The target is a bacterial SpoIIAA-like protein.

Target sequence: MTTPTKSGFDILPGYDGAVIAISAKGHITADDYEKTLTPLVEERIASFGKIRFLYILGPEFQSFSAGAAFDDARLGLSHLGDFERIAVVTDIDWISWGMRLFAPLIPAPVRVLPVDAIEDAKAWISAD

Starting minibinder: LSREERIRRVYARFGPIVYFVEMALEQAVENSPENSDEEEEEAEEAFEDFIDLMEEILERLEQ

Structure prediction before any mutation:
């Protein structure tokens, strides 16, 4: 049983500057995107050109607000040429299905993996 | 373009995606804390913005 944690994004340590790995916890809001995720992604794109993005929606994730859902879509679709690889880790079927619907729009490799394959996702996002 | 026509164009190409987004926004409203009317208004605005975004994507794909 996980201890309840504060809502928001945790930025995972141990990744290169062009690789962003984050975990979403609790109820994710538009503020979480606008104050944390979007600035981080845009800063890394400005610094590195193309980035690799690992997004983990594990057992501590609960929900998105409506604003967060749109900000997530806007971030990905507004930067289509700026991603080199995208990995989404989730056991939530509707999210997995949604990512498969969006993946053809993204001109970079997109993988959606279950939570028990998180180490495969981490290896893939970091590989040459 | 009228709102109805814009929505029809997006549905014609991206129906499963639009259905997914509607479900996600409904979940956001159901899971909202105490201000469901405000969350419902936010969801309606997000849907309109999403339609605008998908129209932009559609135009890129048609080029």
């Amino acid at each position: 049983m996980t201890t309840p944690t504060k809502s928001g994004f945790d930025i995972l340590p141990g990744y290169d500057g062009a690789v962003i790995a984050i975990s979403a916890k609790g109820h994710i809001t538009a503020d979480d995107y606008e104050k944390t995720l979007t600035p981080l992604v845009e800063e890394r794109i400005a610094s590195f050109g193309k980035i690799r993005f690992l997004y983990i929606l594990g057992p501590e994730f609960q929900s998105f607000s409506a604003g967060a859902a749109f900000d997530d879509a806007r971030l990905g679709l507004s930067h289509l040429g700026d991603f080199e690889r995208i990995a989404v880790v989730t056991d939530i079927d509707w999210i997995s299905w949604g990512m498969r619907l969006f993946a053809p729009l993204i001109p970079a490799p997109v993988r959606v993996l279950p939570v028990d394959a998180i180490e495969d996702a981490k290896a893939w996002i970091s590989a040459d | 373009l009228s709102r109805e026509e814009r929505i029809r164009r997006v549905y014609a190409r991206f129906g499963p995606i639009v259905y997914f987004v509607e479900m996600a926004l409904e979940q956001a409203v159901e899971n909202s804390p105490e201000n469901s009317d405000e969350e419902e208004e936010e969801a309606e605005e997000a849907f309109e913005d999403f339609i605008d975004l998908m129209e932009e994507i559609l135009e890129r794909l048609e080029q």

Every structure and binding outcome here comes from prediction, and none has been measured.

The first mutant changes the binder's first helix, F to M at position 20, and its second helix, L to S at position 53. Neither old residue has dependable contacts, because the starting design cannot be placed on the target with confidence. The pair is predicted to be damaging, and the start remains the running best. The mutant's placement is uncertain too, so contacts offer no explanation.

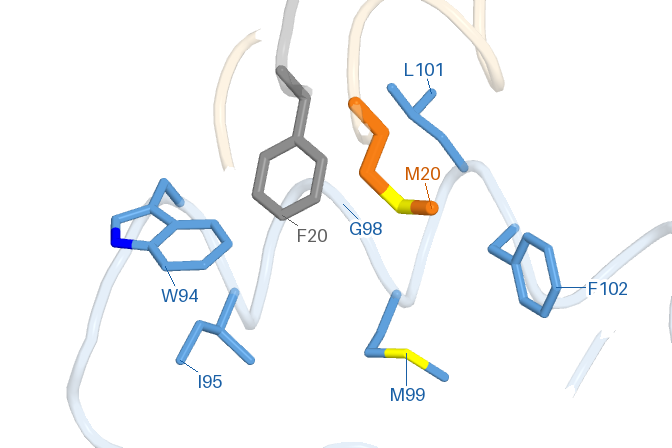
F to M at position 20 near the target's W94, G98, L101 and F102, with the old side chain gray, the new one orange and target residues blue. Throughout, dashed lines are the polar contacts of just the one model drawn; the description keeps to bonds found in a majority of the models.

Next come V to F at position 21 and Q to H at position 27, both in the first helix and both without known partners. Together they are predicted to boost binding greatly, and this becomes the running best. The binder now has a defined position, with F21 against the target's A69 and F70, and its H27 against the target's W94. Two new rings meeting aromatic surfaces plausibly anchor the helix, though this mutant cannot divide the credit.

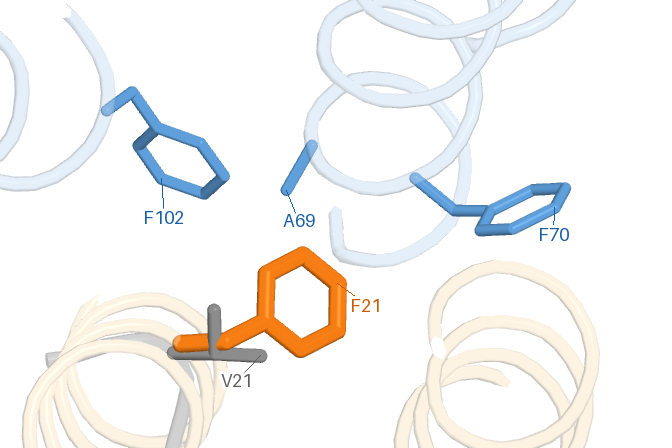
V to F at position 21, with the target's A69, F70 and F102.

In the second helix, a mutant combines E to Q at position 42 with A to G at position 46. E42 hydrogen bonds to the target's S65 and the backbone of G67 while resting on A66 and G67, and A46 also meets A66. The changes are predicted to diminish binding and are dropped. Q42 loses the hydrogen bonds and only grazes A66 and G67, while G46 just brushes the target's F70. Those losses may matter, as may glycine's tendency to loosen a helix.

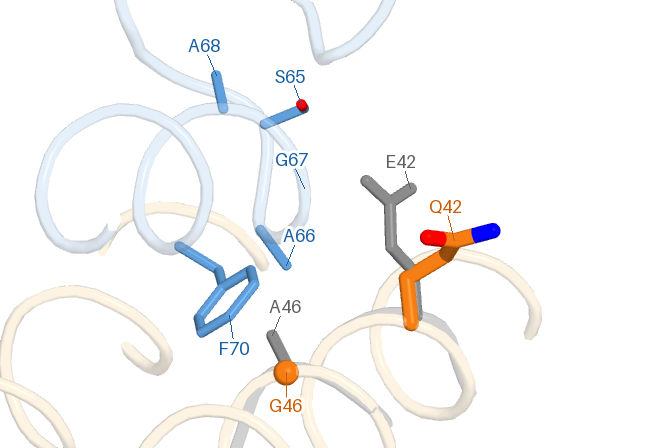
E to Q at position 42 and A to G at position 46, with the target's S65, A66, G67 and F70.

Another mutant makes F to Y at position 21 and L to E at position 53. F21 touches the target's A69 and F70, and L53 lies among its F70, A73, R74 and L77. This is predicted to be severely damaging, so the running best stands. The binder no longer has a reliable placement. Both changes bring polar groups to largely nonpolar contacts, and either could be responsible.

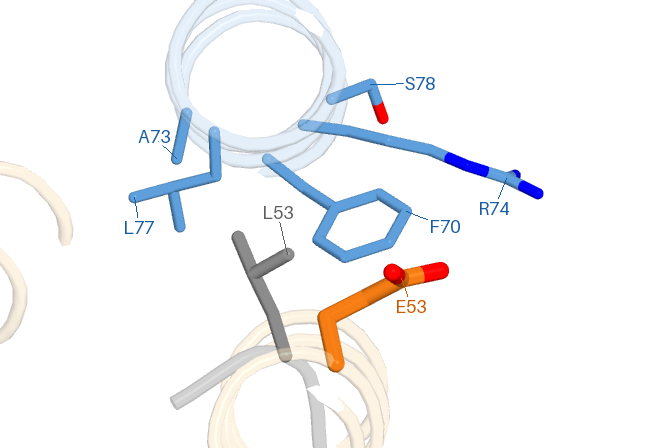
L to E at position 53, with the target's F70, A73, R74, L77 and S78.

Position 21, beside the target's A69 and F70, now goes from F to L, along with A to S at position 24, which faces the target's W94. The combination is predicted to diminish binding sharply and is not kept. S24 still meets W94, but L21 reaches only A69. Elsewhere, the binder's F20, E42 and A46 lose contacts with the target's F102, S65 and A66, respectively. Leucine may be a poor substitute for a flat ring, although the more polar serine could also contribute.

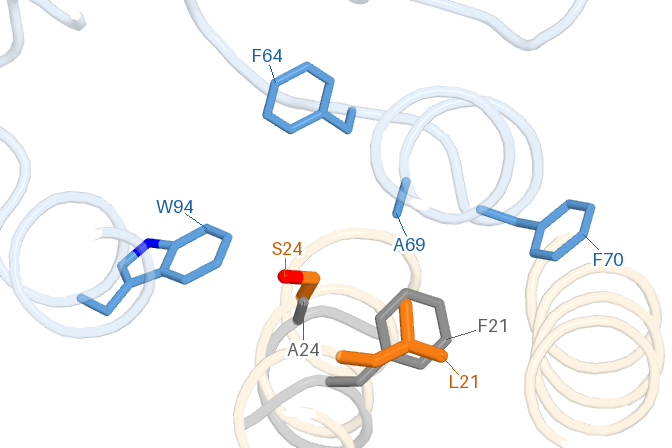
F to L at position 21 and A to S at position 24, with the target's F64, A69, F70 and W94.

A single change follows in the first helix, I to Q at position 17, where isoleucine sits against the target's L101, F102 and L105. It is predicted to be advantageous and joins the running best. Q17 stays against L101 and F102 and adds a hydrogen bond to the L101 backbone. That bond may outweigh its lost contact with L105, and the one the binder's E39 loses with the target's S65.

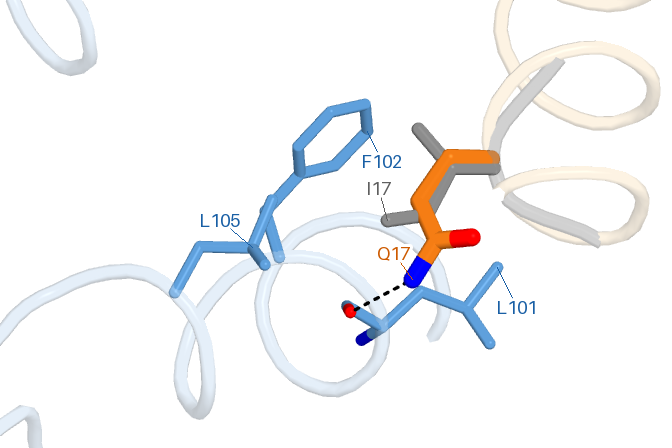
I to Q at position 17, with the target's L101, F102 and L105.

F to H at position 21 exchanges the ring lying on the target's A69 and F70 for another. The swap is predicted to be highly damaging, and phenylalanine stays. H21 touches the same residues, and the binder's F50 even gains a contact with F70, so the contacts alone do not explain the result. The likely problem is that histidine is smaller and more polar than this greasy spot prefers.

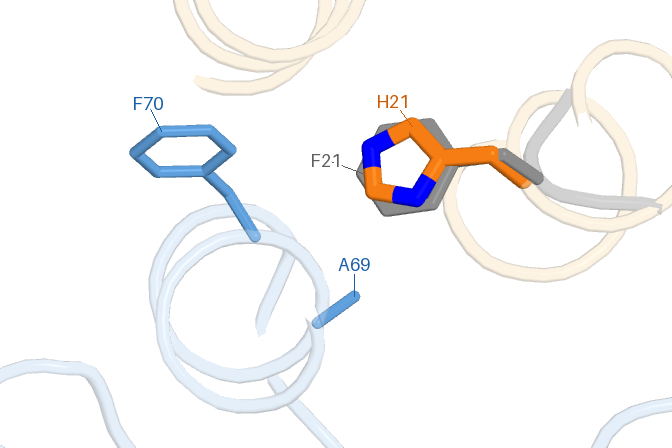
F to H at position 21, with the target's A69 and F70.

The next mutant carries D to G at position 49 and M to I at position 54, both in the second helix. D49 leans on the target's F70, and M54 reaches its L77 and F102. These changes are predicted to diminish binding and are left behind. G49 hardly meets F70, while I54 skims L77 and misses F102. Both replacements have less reach, which probably leaves the interface looser.

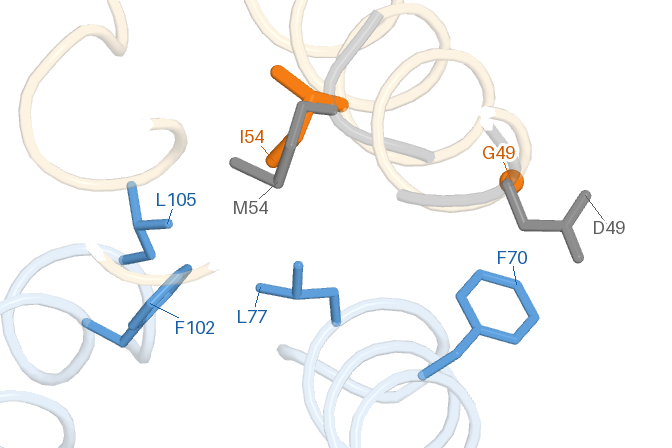
D to G at position 49 and M to I at position 54, with the target's F70, L77, F102 and L105.

M to F at position 23 arrives with I to V at position 57. In the first helix M23 touches the target's W94, and in the second I57 only brushes its L77 and L80. The pair is predicted to boost binding, and both enter the running best. F23 sets a ring against W94, and V57 settles more closely on L77. Aromatic contact with tryptophan is an attractive explanation, but the valine's fit could matter too.

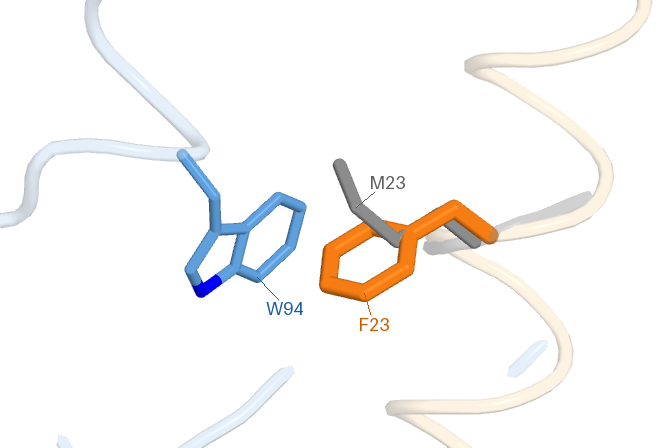
M to F at position 23, with the target's W94.

Near the end of the first helix, a mutant makes H to Y at position 27 and A to R at position 28. The histidine meets the target's W94, and the alanine sits by its S65 and A66. The result is predicted to be very damaging, leaving the running best unchanged. Y27 still touches W94, while R28 keeps both partners and adds the target's F64. Neither loses a partner, so the cause is unclear, though the bulkier side chains may crowd the site.

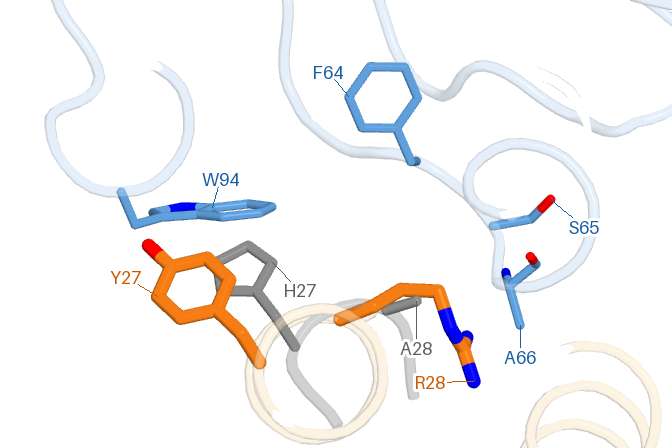
H to Y at position 27 and A to R at position 28, with the target's F64, S65, A66 and W94.

Two neighbors change together, F to Y at position 20 and F to K at position 21. F20 nestles among the target's W94, G98, L101 and F102, while F21 covers its A69 and F70. The mutant is predicted to diminish binding greatly and is set aside. Y20 keeps its partners, adds the target's W97 and hydrogen bonds to the W94 backbone. K21 bonds to the A69 backbone but gives up the ring's nonpolar contacts. Given the histidine result, lysine is the likelier culprit, and the new hydrogen bonds apparently cannot compensate.

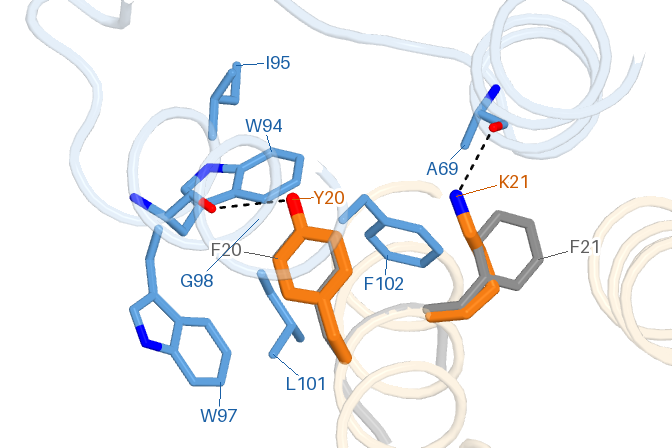
F to Y at position 20 and F to K at position 21, with the target's A69, W94, W97, G98, L101 and F102.

Q to M at position 17 is then paired with E to V at position 42. Q17 bonds to the target's L101 backbone and touches F102, and E42 bonds to its S65 and G67 while lying along A66 and G67. The pair is predicted to be tolerated, with no clear difference, so the running best holds. M17 contacts L101, F102 and L105, and V42 keeps only A66. The binder's F50 gains a contact, while its F14, A46 and M54 each lose one. The hydrogen bonds therefore look dispensable in this combination, perhaps because new nonpolar contacts offset them.

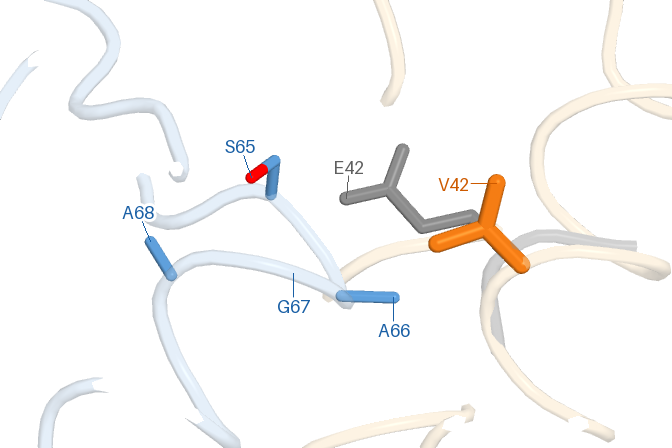
E to V at position 42, with the target's S65, A66, G67 and A68.

L to M at position 1, on the binder's terminal loop, comes with R to K at position 6 in the first helix. Neither old residue makes lasting contact with the target. The changes are predicted to be advantageous and are carried forward. The new residues make no lasting contact either, so the interface does not account for the gain.

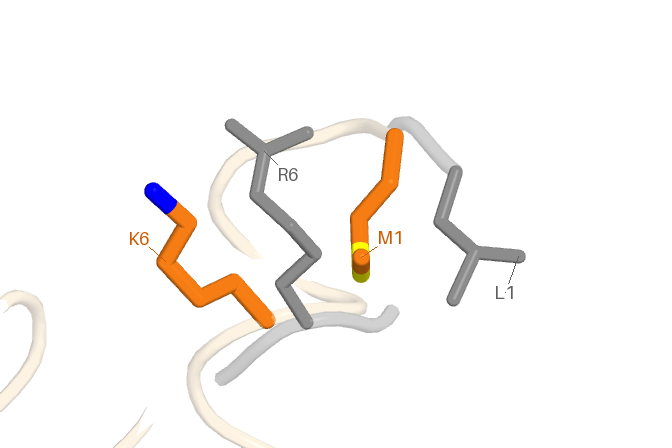
L to M at position 1 and R to K at position 6, with no target residue near enough to draw.

L to I at position 53 alters the residue lying among the target's F70, A73, R74 and L77. This lone change is predicted to be damaging, and leucine is retained. I53 holds R74 and L77 but loses F70 and A73, and the binder's M54 also slips off L77. The two side chains are similarly greasy, so shape probably decides, with isoleucine branching closer to the backbone.

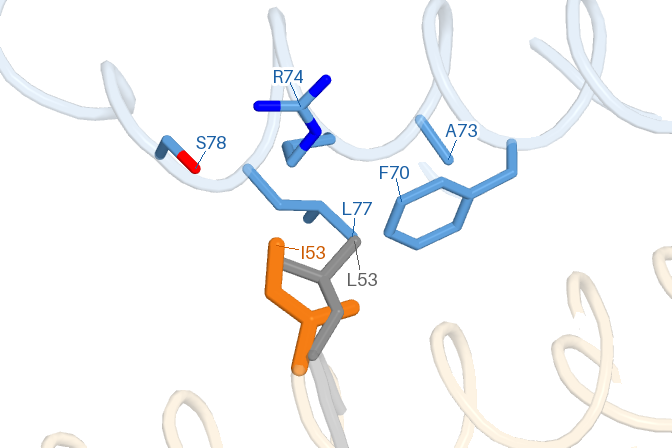
L to I at position 53, with the target's F70, A73, R74, L77 and S78.

A further mutant makes Y to E at position 19 and E to A at position 26, first-helix sites with no persistent target partners. Both together are predicted to be tolerated, leaving binding much as it was, and are not adopted. The replacements also stay clear of the target, which likely explains the indifference.

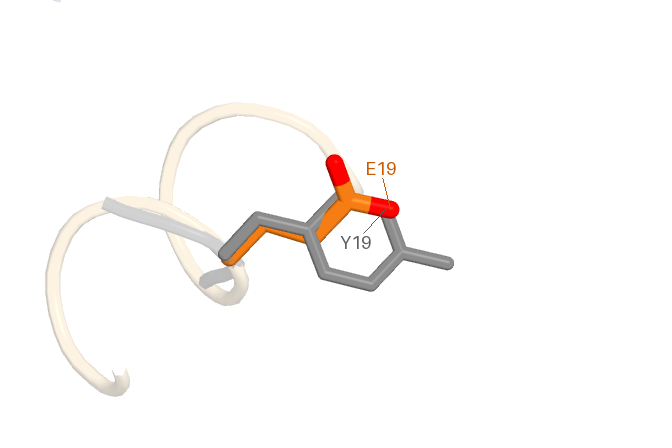
Y to E at position 19, with no target residue near enough to draw.

F to Y at position 21 returns, this time with E to S at position 39 in the second helix. F21 rests on the target's A69 and F70, whereas E39 only grazes its S65 and A66. The mutant is predicted to diminish binding steeply and is discarded. Y21 keeps A69 but trades its nonpolar contact with F70 for a hydrogen bond to that residue's backbone, and S39 has no lasting contact. Since E39 did little, the added hydroxyl on the ring is the stronger suspect.

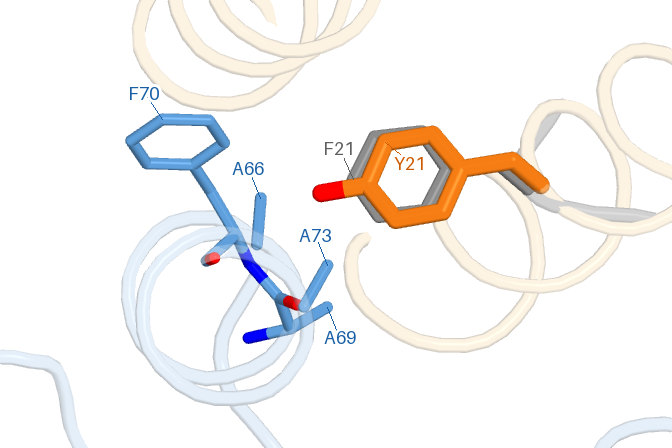
F to Y at position 21, with the target's A66, A69, F70 and A73.

The overall best design carries M1, K6, Q17, F21, F23, H27 and V57. It is predicted to bind far better than the start, with a confidently modelled interface.

Final sequence: MSREEKIRRVYARFGPQVYFFEFALEHAVENSPENSDEEEEEAEEAFEDFIDLMEEVLERLEQ

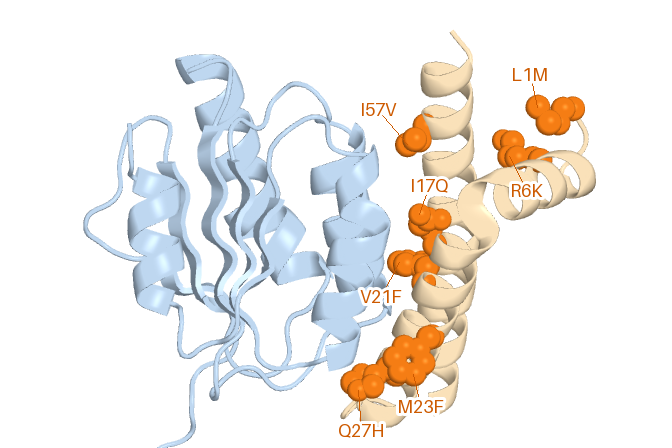
The final complex, with the target pale blue, the binder pale orange and side chains that differ from the start as orange spheres.

The predictions favor a binder that covers this target's nonpolar surface with well-fitted side chains from two helices. The clearest preference is phenylalanine at position 21, against the target's A69 and F70. Histidine there fares much worse on its own, as does every mutant carrying leucine, tyrosine or lysine. Along the same helix, F20 fits among the target's W94, G98, L101 and F102, and the binder's F23, A24 and H27 gather around W94. Glutamine at position 17, bonding to the target's L101 backbone, is favored over isoleucine, although methionine is tolerated alongside V42.

On the second helix, the predictions favor leucine at position 53, spanning the target's F70, A73, R74 and L77, with F50 and the long M54 reaching its F102. E42 bonds to the target's S65 and G67 but may be replaceable, and positions 19 and 26 appear permissive. From paired changes, it looks best to avoid glycine at positions 46 and 49, extra bulk at 27 and 28, and polar side chains at 53. Above all, the predictions discourage trading the nonpolar ring at position 21 for a hydrogen bond.